# A nanobody against a TfoX N-terminal domain-containing protein

The surface this nanobody covers on its target, a TfoX N-terminal domain-containing protein, is built mostly from strands and loops. It offers a patch of aromatic and methionine side chains, a group of glutamates, and a loop rich in lysine and arginine.

Target sequence: MPARDDVPHVDLLDRIAADFADDPEVATGTMFRSPGLRVGGKIFAFLGFEGELIAKLPRERTEELVASGVARRVVMGKRTMREWIEFPPRPDRDATLALWRDIAREAHRYVDELRRAG

Starting nanobody: EVQLVESGGGVVQPGRSLRLSCAASGFTFDSLMDHWVRQAPGKGLEWIGNIMSPTRIYYNPSLKSLVTISRDDSTNTLYLQMNSLRAEDTAIYYCARMTIGDDSGDYFEYWGKGTLVTVSS

In silico complex, binder last:
Amino acid sequence: MPARDDVPHVDLLDRIAADFADDPEVATGTMFRSPGLRVGGKIFAFLGFEGELIAKLPRERTEELVASGVARRVVMGKRTMREWIEFPPRPDRDATLALWRDIAREAHRYVDELRRAG
Amino acid sequence: EVQLVESGGGVVQPGRSLRLSCAASGFTFDSLMDHWVRQAPGKGLEWIGNIMSPTRIYYNPSLKSLVTISRDDSTNTLYLQMNSLRAEDTAIYYCARMTIGDDSGDYFEYWGKGTLVTVSS
């Protein structure tokens, strides 16, 4: 049976998760075999099955990243998501980690702010 | 009420093919990804594959040559085609739908009740 480690780039997500080791509100877990990161129980980043990082960011930020070609929007059924975007891995592993680390920090901050405000 | 309902199970002879259906009913909701999973008697859950879009379909490598997943958007129905069935394919087959909220980081899993497939002569 396929395990969590069969999703591409789980090791990169684990490296990113270590950045949050001092934050007791941050947890790792899965969304039915999709490894992900939560803050206060809310998902802020997770891996797709093609090995892309999927993260939640403010709408203006997602518009910037999509326009620049760095990311593309998540589509759910007929709906294009406004605040969920996906980041394909770059050809270089270190470049992928650097990008995804920065994105995860932005997403963590945004989702943490949203959950505290609500 | 949102429901997922599997159908198409039953007793089938080895070597035959079978198509299972999973209908979403009640309320229409968007899907991030849909999964097929099975559980043979006395065993754990085995992931069969998923579909995120018509061009993004992924399979358990050990089952890839035996199964095909598809989705009909007009009927909101997920399908699992299984070929060359063997006794070890006897299991309860479940569909599952995953969704996330655009306004929050909320995560939802919806599961069907399962449909039993028995491969027996």
């Amino acid at each position: 049976m396929p395990a969590r480690d069969d999703v591409p780039h789980v090791d990169l997500l684990d490296r990113i998760a270590a950045d949050f080791a001092d934050d007791p509100e941050v947890a790792t877990g899965t969304m039915f075999r999709s490894p992900g990161l939560r803050v206060g129980g809310k998902i802020f980043a997770f891996l797709g099955f093609e090995g892309e990082l999927i993260a939640k960011l403010p709408r203006e930020r997602t518009e910037e990243l999509v326009a620049s070609g760095v990311a593309r929007r998540v589509v759910m059924g007929k709906r294009t998501m406004r605040e969920w975007i996906e980041f394909p891995p770059r050809p270089d592993r270190d470049a992928t980690l650097a990008l995804w680390r920065d994105i995860a920090r932005e997403a963590h901050r945004y989702v943490d702010e949203l959950r505290r405000a609500g | 009420e949102v429901q997922l309902v599997e159908s198409g199970g039953g007793v089938v002879q080895p070597g035959r093919s079978l198509r299972l259906s999973c209908a979403a009913s009640g309320f229409t909701f968007d899907s991030l990804m849909d999964h097929w999973v099975r559980q043979a008697p006395g065993k754990g859950l085995e992931w069969i594959g998923n579909i995120m879009s018509p061009t993004r379909i992924y399979y358990n490598p050990s089952l890839k040559s035996l199964v095909t997943i598809s989705r009909d958007d007009s009927t909101n129905t997920l399908y699992l085609q299984m070929n060359s069935l063997r006794a070890e394919d006897t299991a309860i087959y479940y569909c599952a739908r995953m969704t996330i909220g655009d306004d929050s980081g909320d995560y939802f899993e919806y599961w069907g009740k399962g449909t039993l497939v028995t491969v027996s002569s």

All structures and binding outcomes here are computed, not measured. Residues are numbered sequentially along each chain, not by an antibody scheme, and every change is in the binder.

## 1. L32V + R56F + G105R

In the starting binder, Leu32 of CDR1 rests against target Phe46 and Met76, Arg56 of CDR2 pairs with target Glu50, Glu52 and Glu86, and Gly105 of CDR3 shares a backbone hydrogen bond with target Ile43. My reading of the prediction is that these changes weaken binding, so the start stands. No reliable pose emerges, and I cannot say which change is responsible.

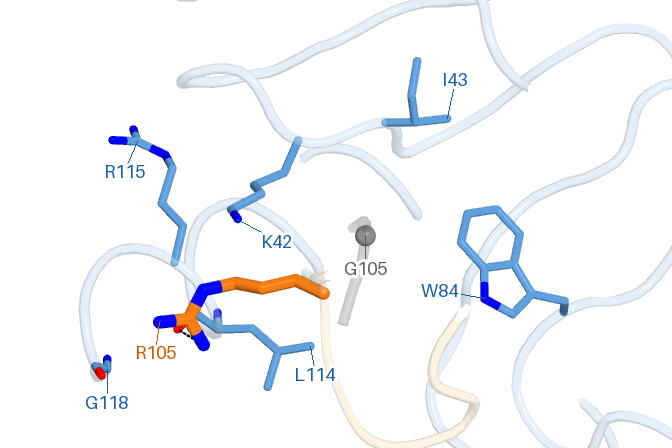
G105R near target Lys42, Ile43 and Leu114, with the old residue gray, the new one orange and target residues blue. Here and below, any dashes link polar atoms that lie close in one sampled model; only those that persist from model to model count as bonds in the text.

## 2. L32Y

Here only Leu32 changes, the residue lying against target Phe46 and Met76. L32Y is predicted to strengthen binding greatly, and it is carried forward.

Tyr32 lies against target Gly77 and shares a backbone hydrogen bond with it, while binder Asp30 gains backbone bonds to target Lys78 and Arg79. Glycine leaves the main chain exposed to a flat ring, so I infer that tyrosine helps seat CDR1 along this loop, outweighing some lost hydrophobic packing.

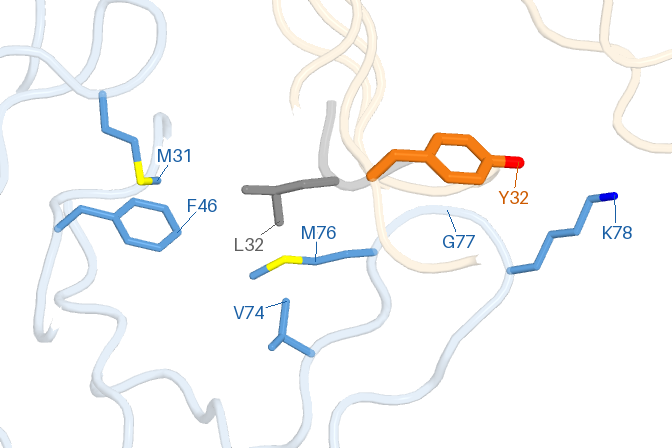
L32Y with target Phe46, Met76, Gly77 and Lys78.

## 3. Y32W + M52V

Binder Tyr32 and Met52 both bond to the backbone of target Gly77, and Met52, in CDR2, also touches target Val74 and Met76. Carrying these changes, the binder forms a weaker predicted interaction than the best design so far.

Trp32 additionally reaches target Lys78, but binder framework residues Asp73 and Asn76 lose their hydrogen bonds to that lysine. Val52 no longer reaches target Val74. Either the bulkier ring or the shorter aliphatic chain could be the cost.

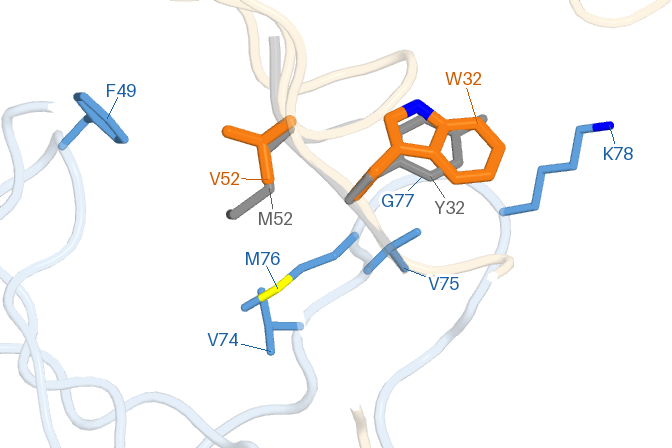
M52V and Y32W beside target Val74, Met76, Gly77 and Lys78.

## 4. G101P + E109L

In CDR3, the backbone of Gly101 hydrogen-bonds to target Trp84, and Glu109 leans on target Phe32. Relative to the best design so far, this pair makes a far poorer predicted binder.

The pose shifts. Leu109 meets target Phe32, Ser34 and Phe49, Pro101 only grazes target Arg79, and binder Asp30 loses its backbone bonds to the basic loop. The new packing seems a poor trade for that grip, though either change could drive the shift.

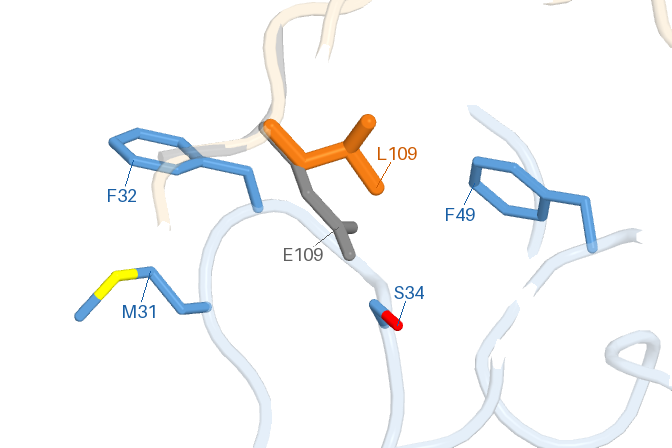
E109L with target Phe32, Ser34 and Phe49, the old binder laid onto the new pose.

## 5. R97Y + S104R

Both CDR3 residues are marginal contacts: Arg97 brushes target Phe32, and Ser104 brushes target Lys42 and Lys56. With these changes present, the binder's hold is expected to loosen sharply.

Tyr97 finds no lasting contact, while Arg104 bonds to the backbone of target Leu114. CDR1 loses contacts with target Arg79 and Met81. The local contacts do not explain so large a drop; perhaps binder Arg97 supports the shape of CDR3, or the target's lysines disfavor a nearby arginine.

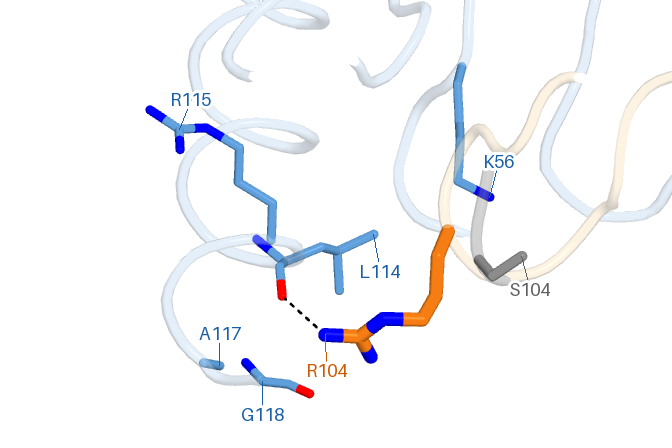
S104R near target Lys56, Leu114 and Arg115.

## 6. D30E + D102L

Binder Asp30 holds the backbone of target Lys78 and Arg79 and forms a salt bridge with the latter. Asp102, in CDR3, pairs with target Arg79 and Arg82 and hydrogen-bonds to the backbone of target Arg82 and Glu83. I take the prediction to mean that these changes weaken binding greatly.

Glu30 keeps the salt bridge but loses the backbone bond to target Arg79. Leu102 retains some packing but none of the carboxylate's interactions. I suspect the leucine matters more, although this variant cannot separate the two.

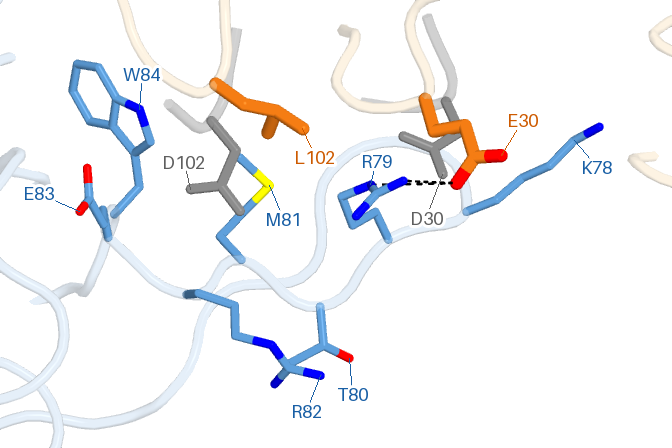
D102L and D30E with target Lys78, Arg79, Arg82 and Glu83.

## 7. M98L + D103G + E109Y

Within CDR3, Met98 touches target Met31 and Phe32, Asp103 pairs with target Arg82 and bonds through its backbone to target Lys56, and Glu109 rests on target Phe32. Together the changes are predicted to weaken binding severely. The pose is too uncertain to read contacts from. Crowding at target Phe32, a lost salt bridge and a floppier loop are all possible causes.

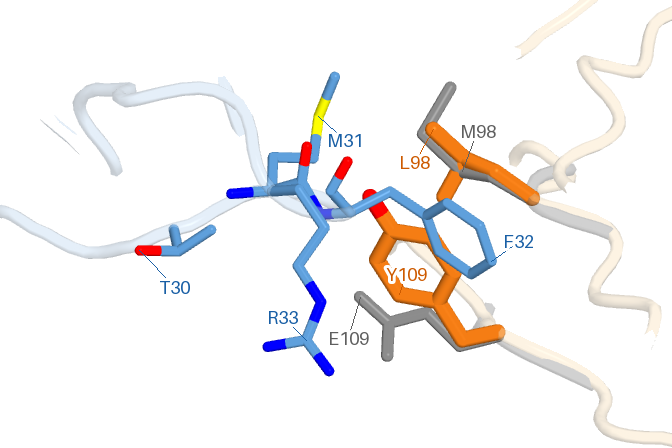
E109Y and M98L near target Met31 and Phe32, the variant laid onto the earlier design's pose.

## 8. D102R

This reverses the charge of Asp102, the partner of target Arg79 and Arg82. Carrying D102R, the binder forms a far weaker modelled interaction than the best design so far.

Arg102 keeps its backbone bond to target Lys56, but loses the salt bridges and side-chain hydrogen bonds and puts positive charge beside target Arg79. Taken with the leucine variant, this suggests that the site needs a carboxylate, which suits both its charge and its exposed backbone.

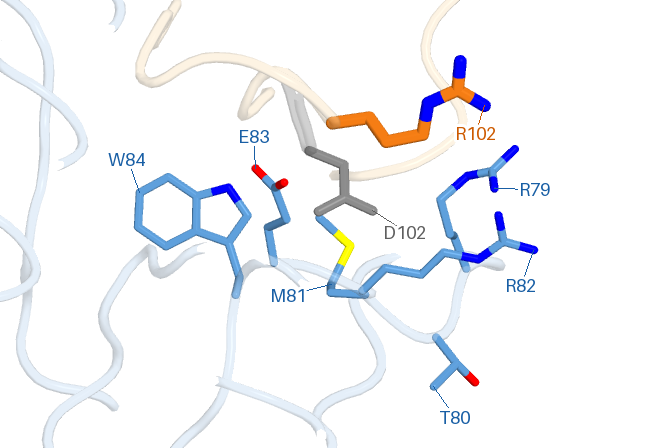
D102R with target Arg79, Met81, Arg82 and Glu83.

## 9. M52K

Binder Met52 sits against target Val74 and Met76 and bonds to the backbone of target Gly77. Relative to the best design so far, M52K makes a poorer predicted binder.

Lys52 gains salt bridges to target Glu52 and Glu86 but gives up target Val74, and binder Met98 comes off target Phe32. The new ion pairs probably do not repay the lost packing and the cost of stripping water from a charge.

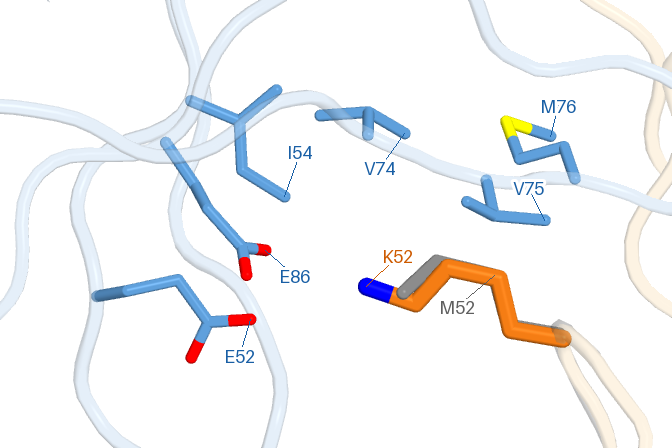
M52K with target Glu52, Val74, Met76 and Glu86.

## 10. Y32N

A small amide replaces the Tyr32 ring that lies on target Gly77. With Y32N in place, the binder's hold is expected to loosen.

Asn32 keeps the backbone bond to that glycine but no longer packs against it, and the binder's framework loses its bonds to target Lys78. The ring therefore seems to supply something the backbone bond alone cannot.

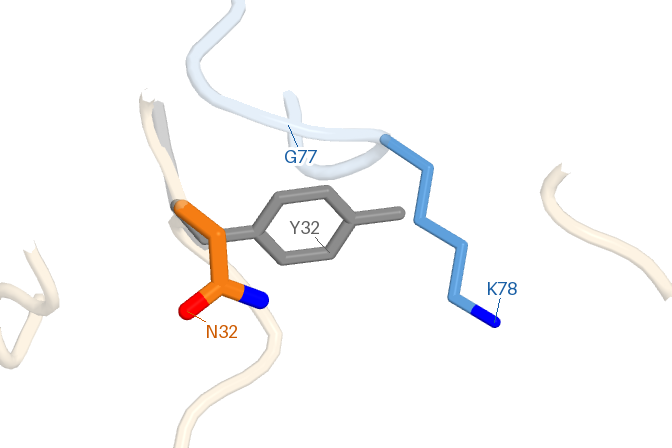
Y32N beside target Gly77 and Lys78.

## 11. M98V + G101P + G105A

In CDR3, Met98 contacts target Met31 and Phe32, Gly101 bonds to target Trp84, and Gly105 now only skims target Lys42, Ile43, Lys56 and Trp84. My reading of the prediction is that these changes strengthen binding, and all three join L32Y in the best design so far.

Val98 keeps the methionine's partners, while Pro101 gives up the hydrogen bond. Ala105 nestles against target Lys42, Lys56 and Val111 and bonds to the backbone of target Ile43, and binder Ser104 gains a backbone bond to target Lys56. Replacing two glycines may stiffen CDR3 in a useful shape, but the credit belongs to the set. Proline, also present in variant 4, is evidently tolerated in this company.

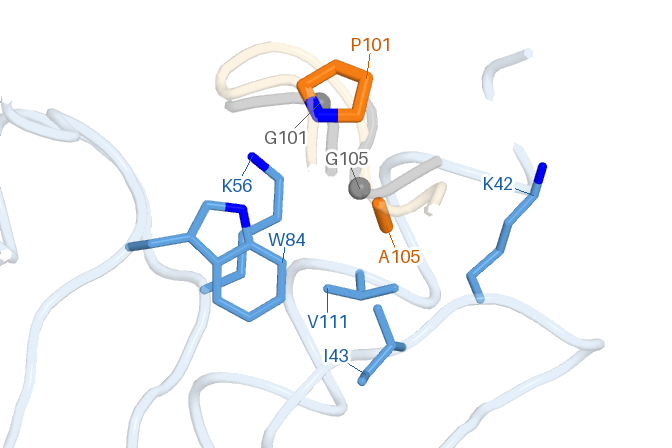
G105A and G101P with target Lys42, Ile43, Lys56, Trp84 and Val111.

## 12. M33I

Met33 of CDR1 touches target Phe46. M33I is predicted to leave binding about unchanged, and methionine stays. Ile33 contacts target Met76 instead, and a little packing is lost elsewhere. One hydrophobic contact appears to stand in for another.

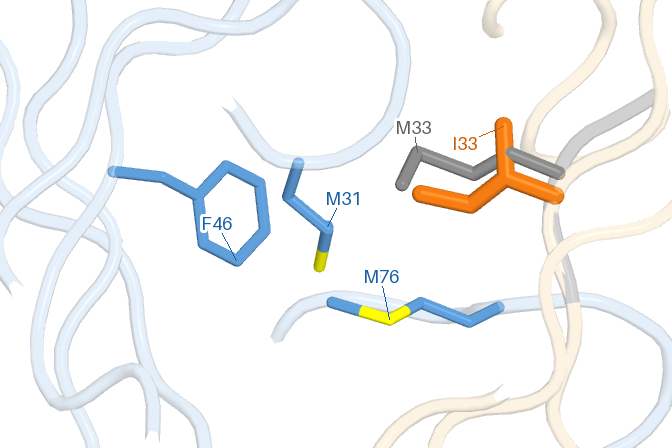
M33I with target Met31, Phe46 and Met76.

## 13. Y32L

The starting leucine returns in place of Tyr32, which covers target Gly77. Carrying Y32L, the binder forms a weaker predicted interaction than the best design so far.

Leu32 makes backbone bonds with target Met76 and Gly77 but does not cover the glycine. Hydrogen bonds from binder Asp30 to target Arg79 and from binder Asp73 to target Lys78 also disappear. Again, tyrosine seems to steady the contacts along this loop.

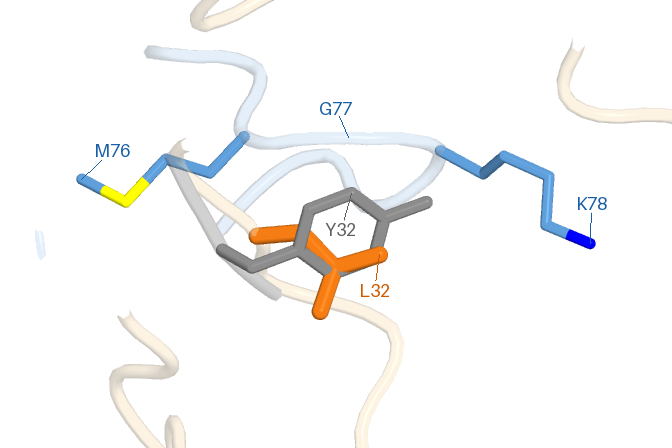
Y32L beside target Met76, Gly77 and Lys78.

## 14. R56F

Binder Arg56 forms salt bridges with target Glu50, Glu52 and Glu86, though it also lies near target Arg72. Relative to the best design so far, R56F makes a much poorer predicted binder.

Phe56 has no stable partner, and the framework bonds to target Lys78 are lost. A neutral ring cannot balance clustered carboxylates, so I infer that their attraction for arginine well outweighs the nearby like charge. The same loss may have contributed in variant 1.

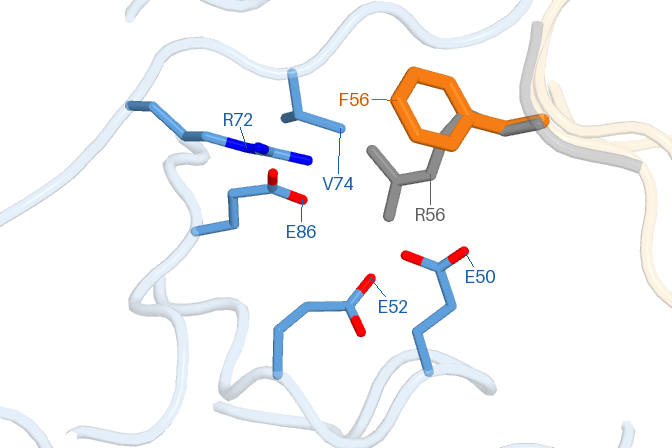
R56F with target Glu50, Glu52, Arg72 and Glu86.

## 15. M52I + T99V

Binder Met52 touches target Val74 and Met76, whereas Thr99 of CDR3 has no consistent target contact. With both changes present, the binder's hold is expected to tighten, and both are carried forward.

Ile52 keeps target Met76 and the backbone bond to target Gly77, and binder Met33 now reaches that methionine too. Val99 remains off the target. The contacts explain little here; the branched hydrophobic side chains may shape the loops better, but neither change is tested alone.

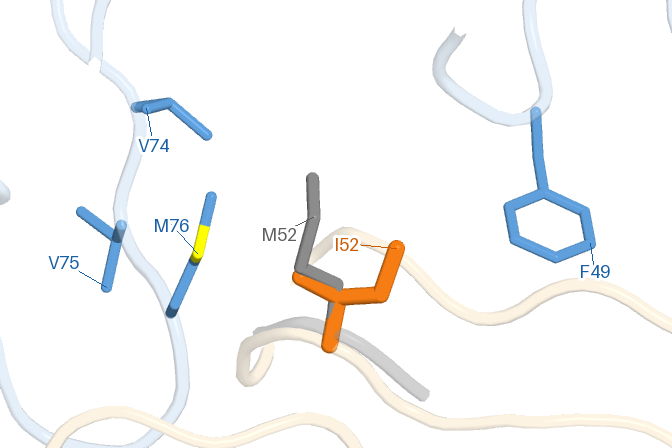
M52I with target Phe49, Val74, Val75 and Met76.

## 16. I52K + A105V

Binder Ile52 rests on target Met76, while Ala105 touches target Lys56 and Val111 and bonds to the backbone of target Ile43. I read the prediction as leaving binding about unchanged, so neither change is kept.

Lys52 trades its packing for a salt bridge with target Glu52. Val105 reaches target Lys42, Val111 and Leu114 but loses the backbone bond, and binder Asp102 loses its salt bridge to target Arg79. Since lysine alone fares worse in variant 9, valine may be compensating, though the backgrounds differ.

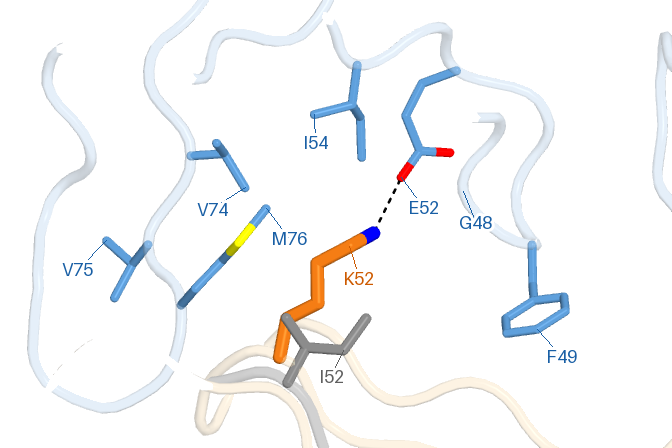
I52K with target Glu52, Val74 and Met76.

## The best design overall

Variant 15 ranks highest. It carries L32Y + M52I + M98V + T99V + G101P + G105A and is predicted to bind far better than the start, with a confidently modelled interface.

Final sequence: EVQLVESGGGVVQPGRSLRLSCAASGFTFDSYMDHWVRQAPGKGLEWIGNIISPTRIYYNPSLKSLVTISRDDSTNTLYLQMNSLRAEDTAIYYCARVVIPDDSADYFEYWGKGTLVTVSS

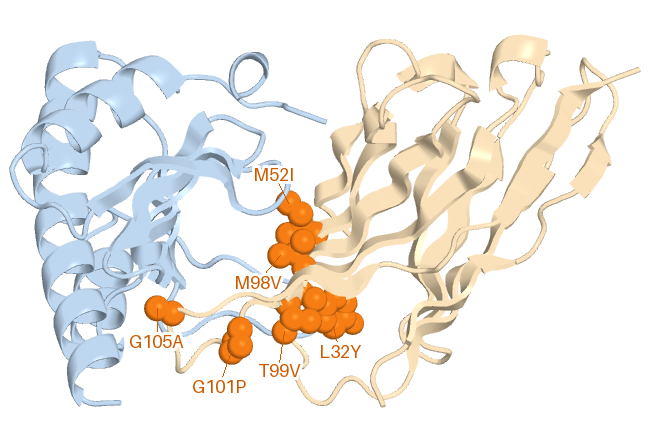
The whole final complex, with the target pale blue, the binder pale orange and side chains that differ from the start as orange spheres.

## What this target wants

The predictions favor complementary charges at two sites: arginine at binder position 56 for target Glu50, Glu52 and Glu86, and aspartate at 102 for the loop around target Arg79 and Arg82. They also favor close backbone pairing with target Gly77 through Arg79, supplied by binder positions 30, 32 and 52. Tyrosine at 32 outranks leucine and asparagine, and tryptophan does worse in the one combination tried.

The target's hydrophobic patch is best met by nonpolar side chains. Binder Val98 covers target Met31 and Phe32, binder Ile100 covers target Met31, Met76 and Trp84, and framework Val37, Trp47 and Trp111 add contacts around target Phe32 and Phe49. Binder position 33 accepts methionine or isoleucine. Ile52 with Val99, and Val98 with Pro101 and Ala105, are favored as sets.

The predictions argue against removing the charge at binder position 56, reversing it at 102, or giving up the ring at 32. They also caution against trading packing for extra salt bridges, which brings no predicted gain at position 52.